The binder covered a surface of an ASCH domain-containing protein from the Microgenomates group, made largely of lysine-rich loops, with a few strand residues and a short helical stretch. Structures and binding effects here were all computed, not measured.

Target sequence: MDHVAIMNKKFGDLIAKILSGEKKIESRWSKNKIAPWNRVKRGDRIYFKDSGGPVIAVAEIEKVRQFEKKDFDKARELFSVPDAWTKGKNYCVLMWLKNPKKIRSFKINKFGFGSVAAWLRTGDIEKIKVD

Starting binder, a 94-residue minibinder: SIIDIDKVIDFFEKLKDTNMKAFREAGLDVNDEEDEMLMDLETLEFELNKVELEGEKTGDEEKTLKKQKKLIKKYKEKYIKKVIKIIKRLIKAQ

The two are predicted to dock like this:
Amino acid sequence: MDHVAIMNKKFGDLIAKILSGEKKIESRWSKNKIAPWNRVKRGDRIYFKDSGGPVIAVAEIEKVRQFEKKDFDKARELFSVPDAWTKGKNYCVLMWLKNPKKIRSFKINKFGFGSVAAWLRTGDIEKIKVD
Amino acid sequence: SIIDIDKVIDFFEKLKDTNMKAFREAGLDVNDEEDEMLMDLETLEFELNKVELEGEKTGDEEKTLKKQKKLIKKYKEKYIKKVIKIIKRLIKAQ
């Protein structure tokens, strides 16, 4: 299963950190049960892009842990984030990354994904590639 | 805190969804703009929470509210600029 993760560059160059191996865990925190909650497993691939930019990297999911709000202290022991980031959130997905690599950039067609989510379940990335 | 951050974020999220739907129904590709608006809103939520948590430590509600209003105003101005740019594209596409 292929996914696209949209990254917010205002919190740093997170894709560069994934590619260097510095960032080993991708986290997603949400108010509601939205992707990637219950939608990711070991062996899935995550394609990374910054908002408004092309996909430039891929990694494989090695491990998945999920936490509801009552267990966020346990999640923070595994992946530390500021309290301001998790305030008002109810669901957390932690995804351990392996074999991150830079790839030839491509744009994607998001038509058919409804309201834009920061996480897209594409199935096969080749079906949504453009250029 | 005097500001209900969840209501502010919900308001802007619904406003974005409504506007982007309307632009798509008019035939525009607004995926890049919506991505940026989504990330801008994520940033606003983080900053509003950060200011609120700092204000809880200091007890200065007036300073906290002033900072939060400034953040909301900055986001609003940025959102309006993006919408106006999209409207200009819609006019040109006619």

The binder's second helix made most of the contacts, running from the target's Lys49 and Lys110, past Asn8, to Ala84 and Lys87. Every substitution below was made in the binder.

## Trial 1

With glutamate in place of Asp17, glutamine in place of Asn31 and leucine in place of Lys50, the binder was predicted to grip the target better. Asn31 had only rested against target Lys110, whereas the longer Gln31 hydrogen-bonded to the backbone of Ile108 and Lys110. Leu50 settled against target Ala84, and residue 17 traded a hydrogen bond to target Ser115 for contact with Val116. Credit could not be divided, and all three entered the running best.

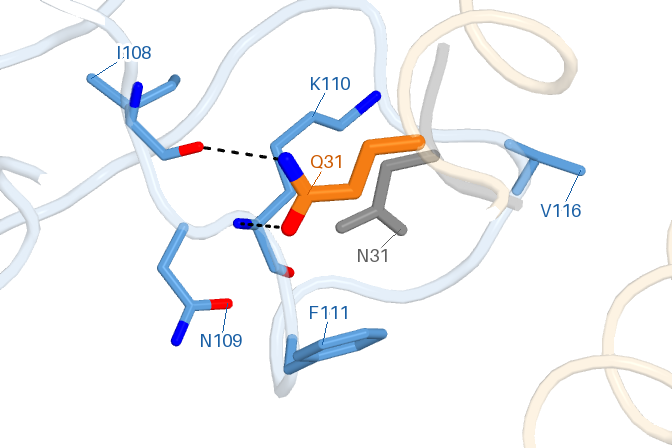
Glutamine (orange) in place of Asn31 (gray), with target residues Ile108 to Phe111 and Val116 (blue). These views use one predicted model apiece and draw its polar contacts as dashes; only those that persist from model to model count as bonds in the text.

## Trial 2

In a word, the prediction for glutamate in place of Asp6, valine in place of Leu28, threonine in place of Gln31 and leucine in place of Glu42 was "worse". Thr31 lost the backbone hydrogen bonds, and nonpolar Leu42 could not hydrogen-bond to target Asn8. Either loss could have mattered. Glu6 kept a salt bridge to target Lys31, while residue 28 stayed off the interface.

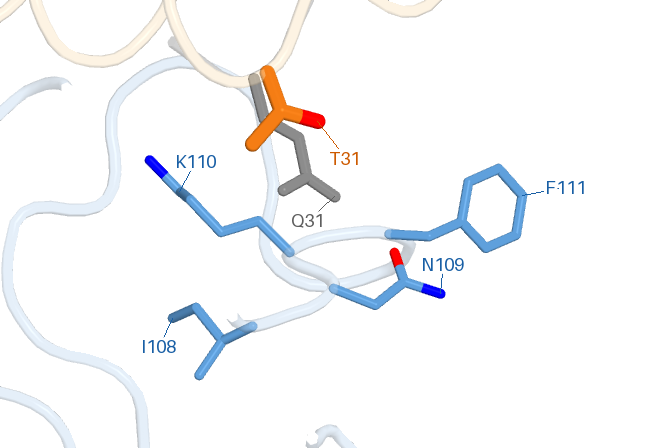
Threonine in place of Gln31, with target Ile108 to Phe111.

## Trial 3

Leucine in place of Arg24, compared with the running best, was predicted to preserve affinity. Arg24 had lain against target Phe111, and leucine found no lasting partner, suggesting that this contact contributed little. Arginine stayed.

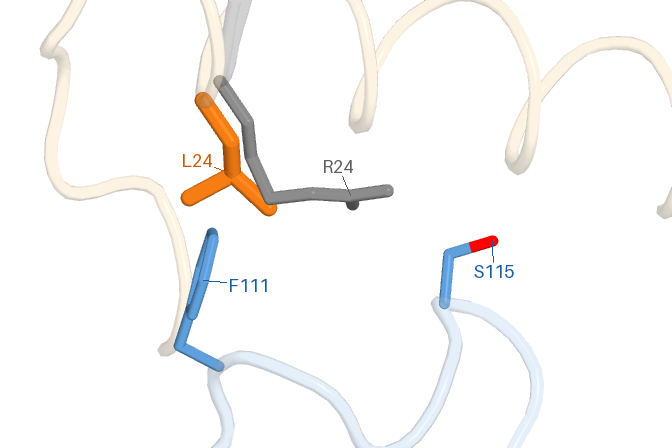
Leucine in place of Arg24, with target Phe111 and Ser115.

## Trial 4

According to the model, tyrosine in place of Arg24 likely had no effect on binding. The ring also missed target Phe111. Elsewhere, Asp6 lost its salt bridge and Gln31 its bond to target Ile108, without apparent cost. Arginine again stayed.

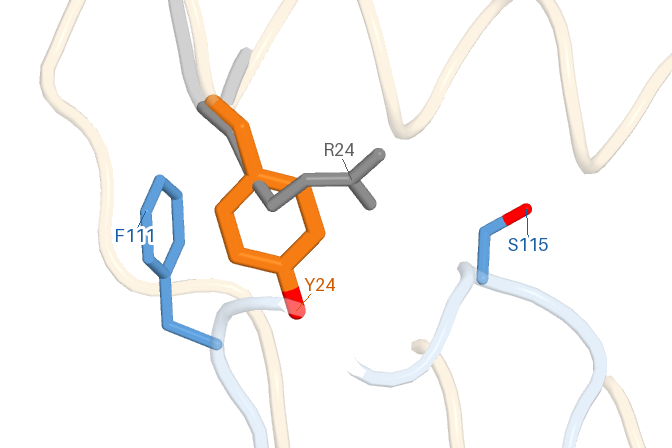
Tyrosine in place of Arg24, with target Phe111 and Ser115.

## Trial 5

With phenylalanine in place of Leu50, the modelled grip was about the same. Both side chains leaned on target Ala84, whose lone methyl group probably offered a larger ring nothing more to cover. Leucine was retained.

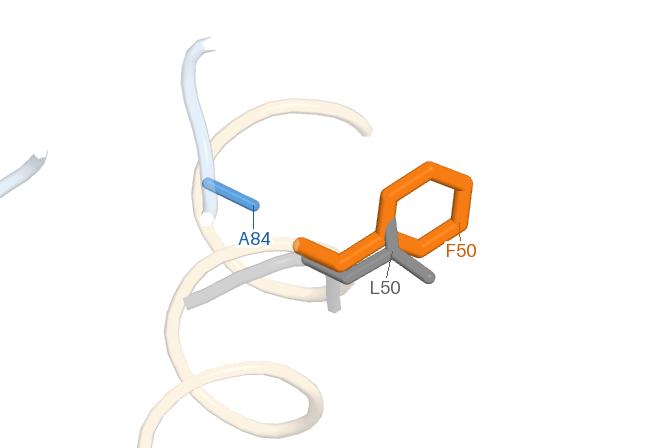
Phenylalanine in place of Leu50, with target Ala84.

## Trial 6

The one-word prediction for glutamate in place of Asp35 was "better". Glutamate kept the salt bridge to target Lys49, the hydrogen bond to Gly52's backbone and contact with Ile6 and Ser51. It gave up the bridge to Lys110 but reached Val116. Nearby, the binder's Glu34 gained a hydrogen bond to that valine's backbone, while first-helix contacts loosened. An extra methylene may have let the same charge sit more comfortably. Glu35 joined the running best.

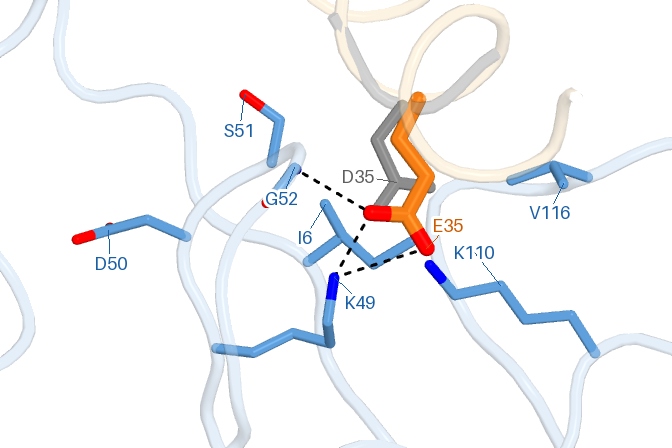
Glutamate in place of Asp35, with target Ile6, Lys49, Gly52, Lys110 and Val116.

## Trial 7

Lysine in place of Glu13, tyrosine in place of Arg24, phenylalanine in place of Glu36 and arginine in place of Lys82 were together predicted to leave affinity about unchanged. Only Phe36 held steady contact, adding target Gly52 to the Ser51 that glutamate had touched. None was kept.

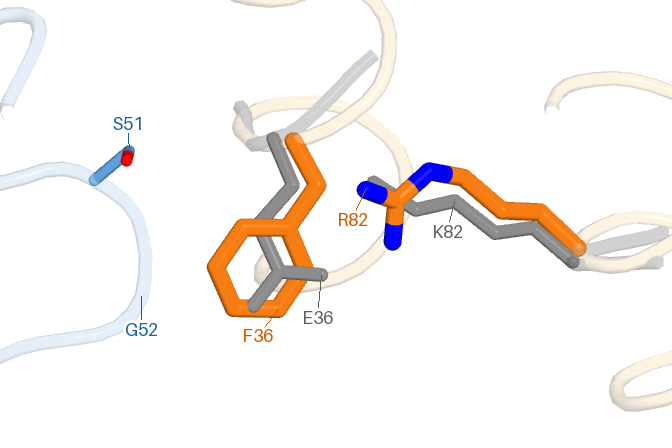
Phenylalanine in place of Glu36 and arginine in place of Lys82, with target Ser51 and Gly52.

## Trial 8

By the model's account, glutamine in place of Asp29, valine in place of Glu35, valine in place of Leu38 and glutamate in place of Asn49 likely diminished binding greatly. The binder could not be placed reliably, so its new contacts were unknown. Previously, Glu35 had paired with target Lys49, Leu38 had covered Val116 and Ala117, and Asn49 had hydrogen-bonded to the backbone of Ala84 and Lys87. Disturbing them together may have removed too much support.

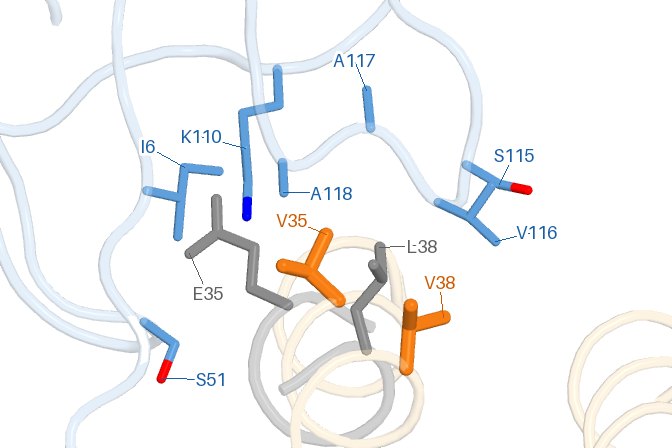
Valines in place of Glu35 and Leu38, with target Ile6, Ser51, Lys110 and Ser115 to Ala118.

## Trial 9

With glutamine in place of Glu17, asparagine in place of Asp32, glutamine in place of Glu35 and phenylalanine in place of Met39, the predicted grip was worse. Gln35 had glutamate's length without its charge, and retained only contact with target Ile6. Gln17 and Asn32 had little or no contact. Phe39 spread onto target Ile6, Met7 and Ala118, apparently without compensating.

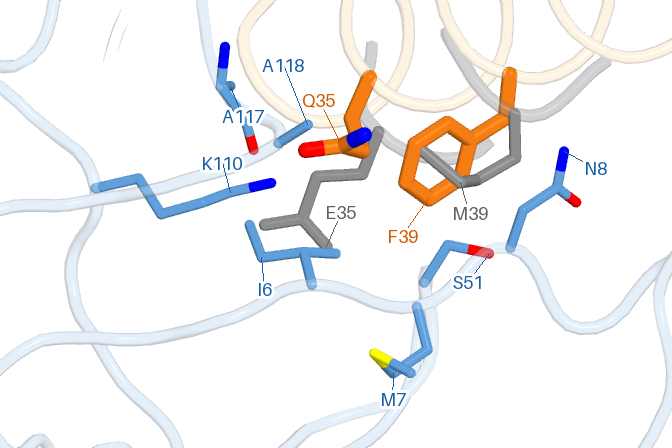
Glutamine in place of Glu35 and phenylalanine in place of Met39, with target Ile6 to Asn8, Ser51 and Lys110.

## Trial 10

Lysine in place of Ile2 could be summed up as neutral in the prediction. Neither residue engaged the target from this position near the binder's N-terminus, and isoleucine stayed.

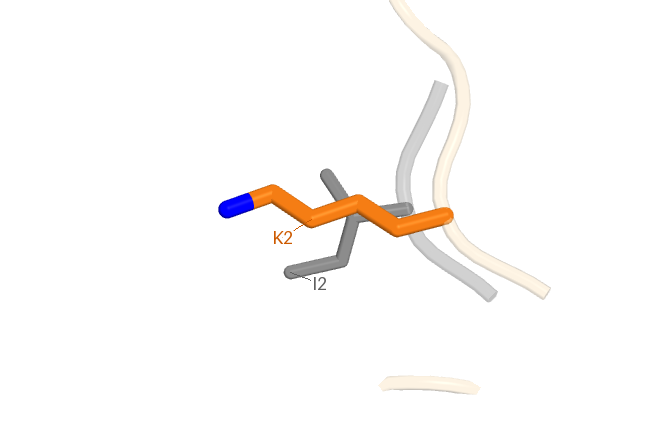
Lysine in place of Ile2, with no target residue near enough to draw.

## Trial 11

Phenylalanine in place of Glu35, valine in place of Met39, tyrosine in place of Glu42 and aspartate in place of Asn49 were predicted to reduce affinity sharply. No trustworthy binding arrangement emerged. Phenylalanine could not form Glu35's salt bridge, and aspartate lacked asparagine's side-chain hydrogen-bond donor. Both residues facing target Asn8, Met39 and Glu42, had also changed, so no single cause could be assigned.

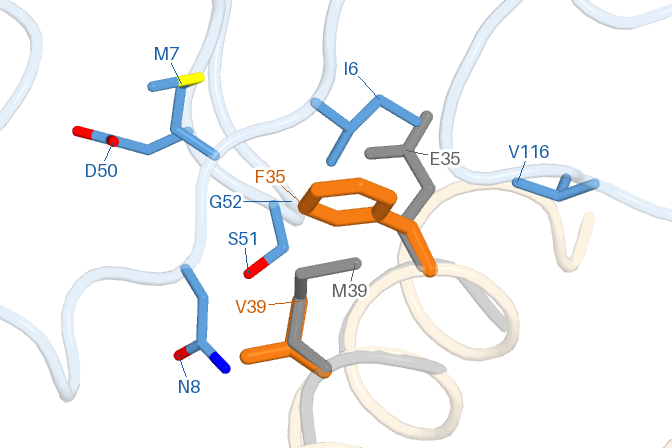
Phenylalanine in place of Glu35 and valine in place of Met39, laid onto the earlier design's pose beside target Ile6 to Asn8 and Asp50 to Gly52.

## Trial 12

The model indicated that aspartate in place of Glu42, tyrosine in place of Glu45, glutamine in place of Phe46 and serine in place of Thr58 likely weakened binding. Asp42 still hydrogen-bonded to target Asn8, and residue 58 remained out of contact. Tyr45, however, replaced a salt bridge to target Lys89 with simple packing. Phe46 had covered the target's hydrophobic patch of Phe11, Pro82, Ala84 and Trp85, whereas polar Gln46 lost Pro82 and Ala84, though it hydrogen-bonded to Trp85. These losses were the plausible causes.

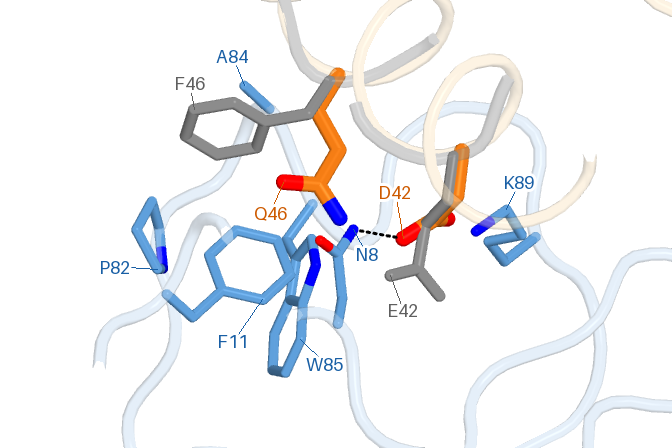
Glutamine in place of Phe46 and aspartate in place of Glu42, with target Asn8, Phe11, Pro82, Ala84 and Trp85.

## Trial 13

With proline in place of Arg24, glycine in place of Glu36, phenylalanine in place of Leu38 and alanine in place of Glu42, the computed grip was worse. Ala42 lost the hydrogen bond to target Asn8, Gly36 only grazed Ser51, and Phe38 shifted from Val116 toward Ala118. Proline and glycine may also have destabilized their helices.

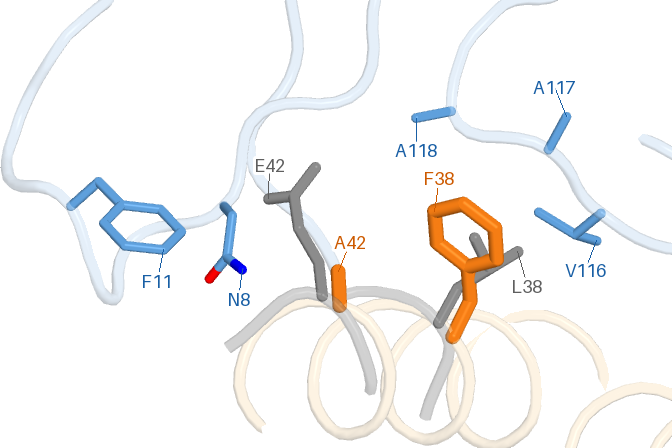
Phenylalanine in place of Leu38 and alanine in place of Glu42, with target Asn8, Phe11 and Val116 to Ala118.

## Trial 14

For leucine in place of Lys16, leucine in place of Lys69, phenylalanine in place of Lys76 and arginine in place of Lys82, the predicted verdict was "better". Their own contacts did not explain it: residue 16 merely brushed target Val116 before and after, and the others lay off the interface. The binder's Glu34 exchanged target Val116 for a salt bridge to Lys110 and a hydrogen bond to Ser115. Shedding positive charge may have suited this lysine-rich surface. All four entered the running best.

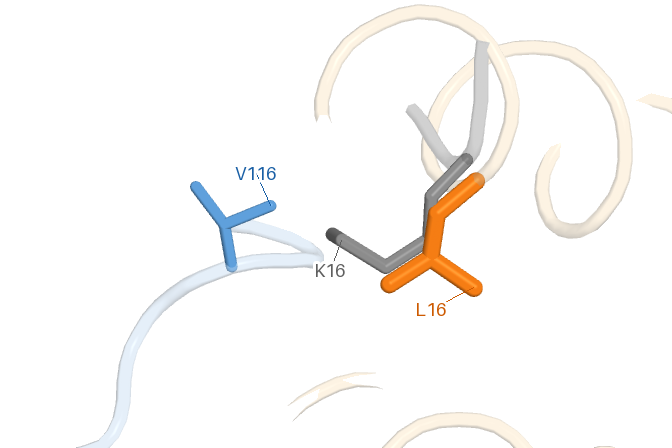
Leucine in place of Lys16, with target Val116.

## Trial 15

Glutamate in place of Gln31, aspartate in place of Glu35 and serine in place of Glu42 were predicted to lower affinity greatly. Glu31, lacking an amide donor, lost the bonds to the target's backbone. Asp35 kept the salt bridges to target Lys49 and Lys110, both of which Glu35 had by then been making, but lost the hydrogen bond to Gly52. Short Ser42 scarcely reached target Asn8 or Trp85. Charge pairing alone seemed insufficient.

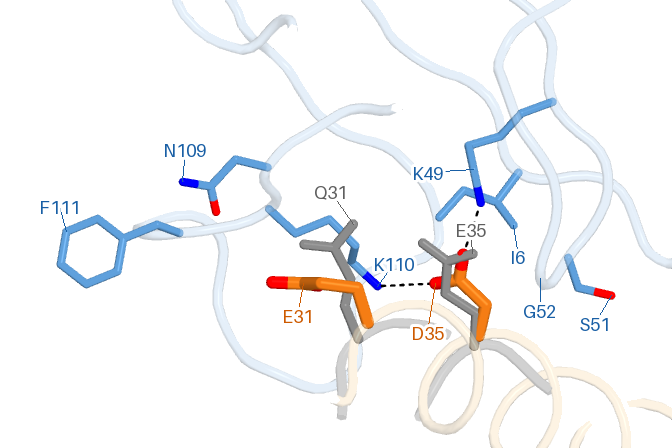
Aspartate in place of Glu35 and glutamate in place of Gln31, with target Lys49, Gly52 and Asn109 to Phe111.

## Trial 16

From what the model showed, lysine in place of Met39 likely diminished binding. Lysine preserved methionine's contacts with target Asn8 and Ser51, and even hydrogen-bonded to Ile6's backbone. However, it brought a positive charge close to target Arg28, and repulsion probably outweighed the added bond.

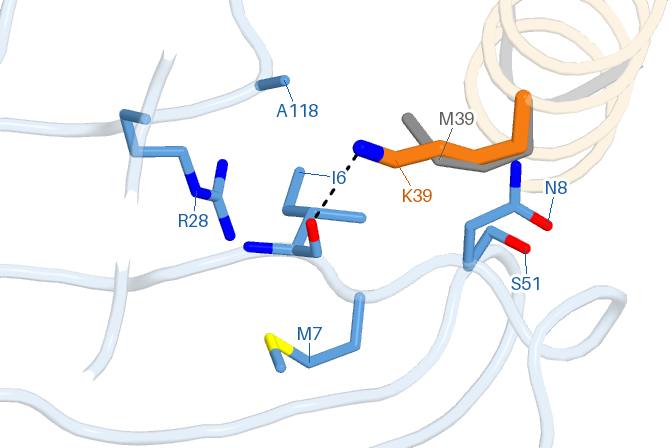
Lysine in place of Met39, with target Ile6 to Asn8, Arg28 and Ser51.

## Trial 17

With methionine in place of Glu35, the predicted grip was far worse. Methionine still lay against target Ile6 and Ser51, but the salt bridges to Lys49 and Lys110 and the hydrogen bond to Gly52 vanished, and neighbouring binder residues lost contacts too. This isolated substitution suggested that length without the carboxylate was not enough.

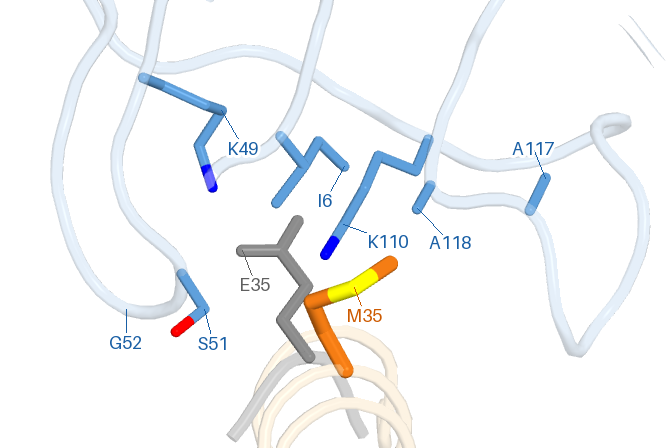
Methionine in place of Glu35, with target Ile6, Lys49, Ser51, Gly52 and Lys110.

## What the target wanted

The overall best came from trial 14 and was predicted to bind far better than the start. It carried Leu16, Glu17, Gln31, Glu35, Leu50, Leu69, Phe76 and Arg82.

Final binder: SIIDIDKVIDFFEKLLETNMKAFREAGLDVQDEEEEMLMDLETLEFELNLVELEGEKTGDEEKTLKKQLKLIKKYFEKYIKRVIKIIKRLIKAQ

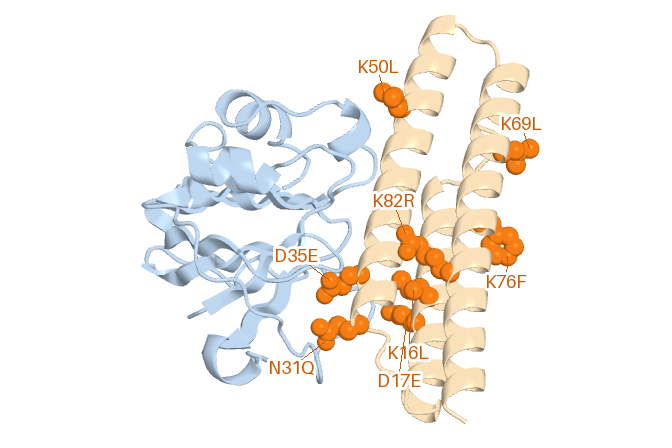
The final complex, with the target pale blue, the binder pale orange and side chains differing from the start as orange spheres.

The predictions favored an acidic second helix with well-placed hydrophobic side chains. The clearest preference was for glutamate at binder position 35, facing target Lys49, Gly52 and Lys110. Position 39 suited uncharged methionine over lysine, probably because target Arg28 lay nearby.

Other preferences rested on grouped substitutions and were less certain. The predictions favored glutamine at 31 for the backbone of target Ile108 and Lys110, leucine at 38 against Val116, glutamate at 42 for Asn8 and at 45 for Lys89, phenylalanine at 46 on the hydrophobic patch, and asparagine at 49 for the backbone of Ala84 and Lys87. Position 50 accepted leucine or phenylalanine, while 2 and 24 tolerated the single substitutions tried.

The changes to avoid, by these predictions, were neutralizing or shortening Glu35, putting positive charge at 39, and giving up the hydrogen bonds made from 31, 42 and 49.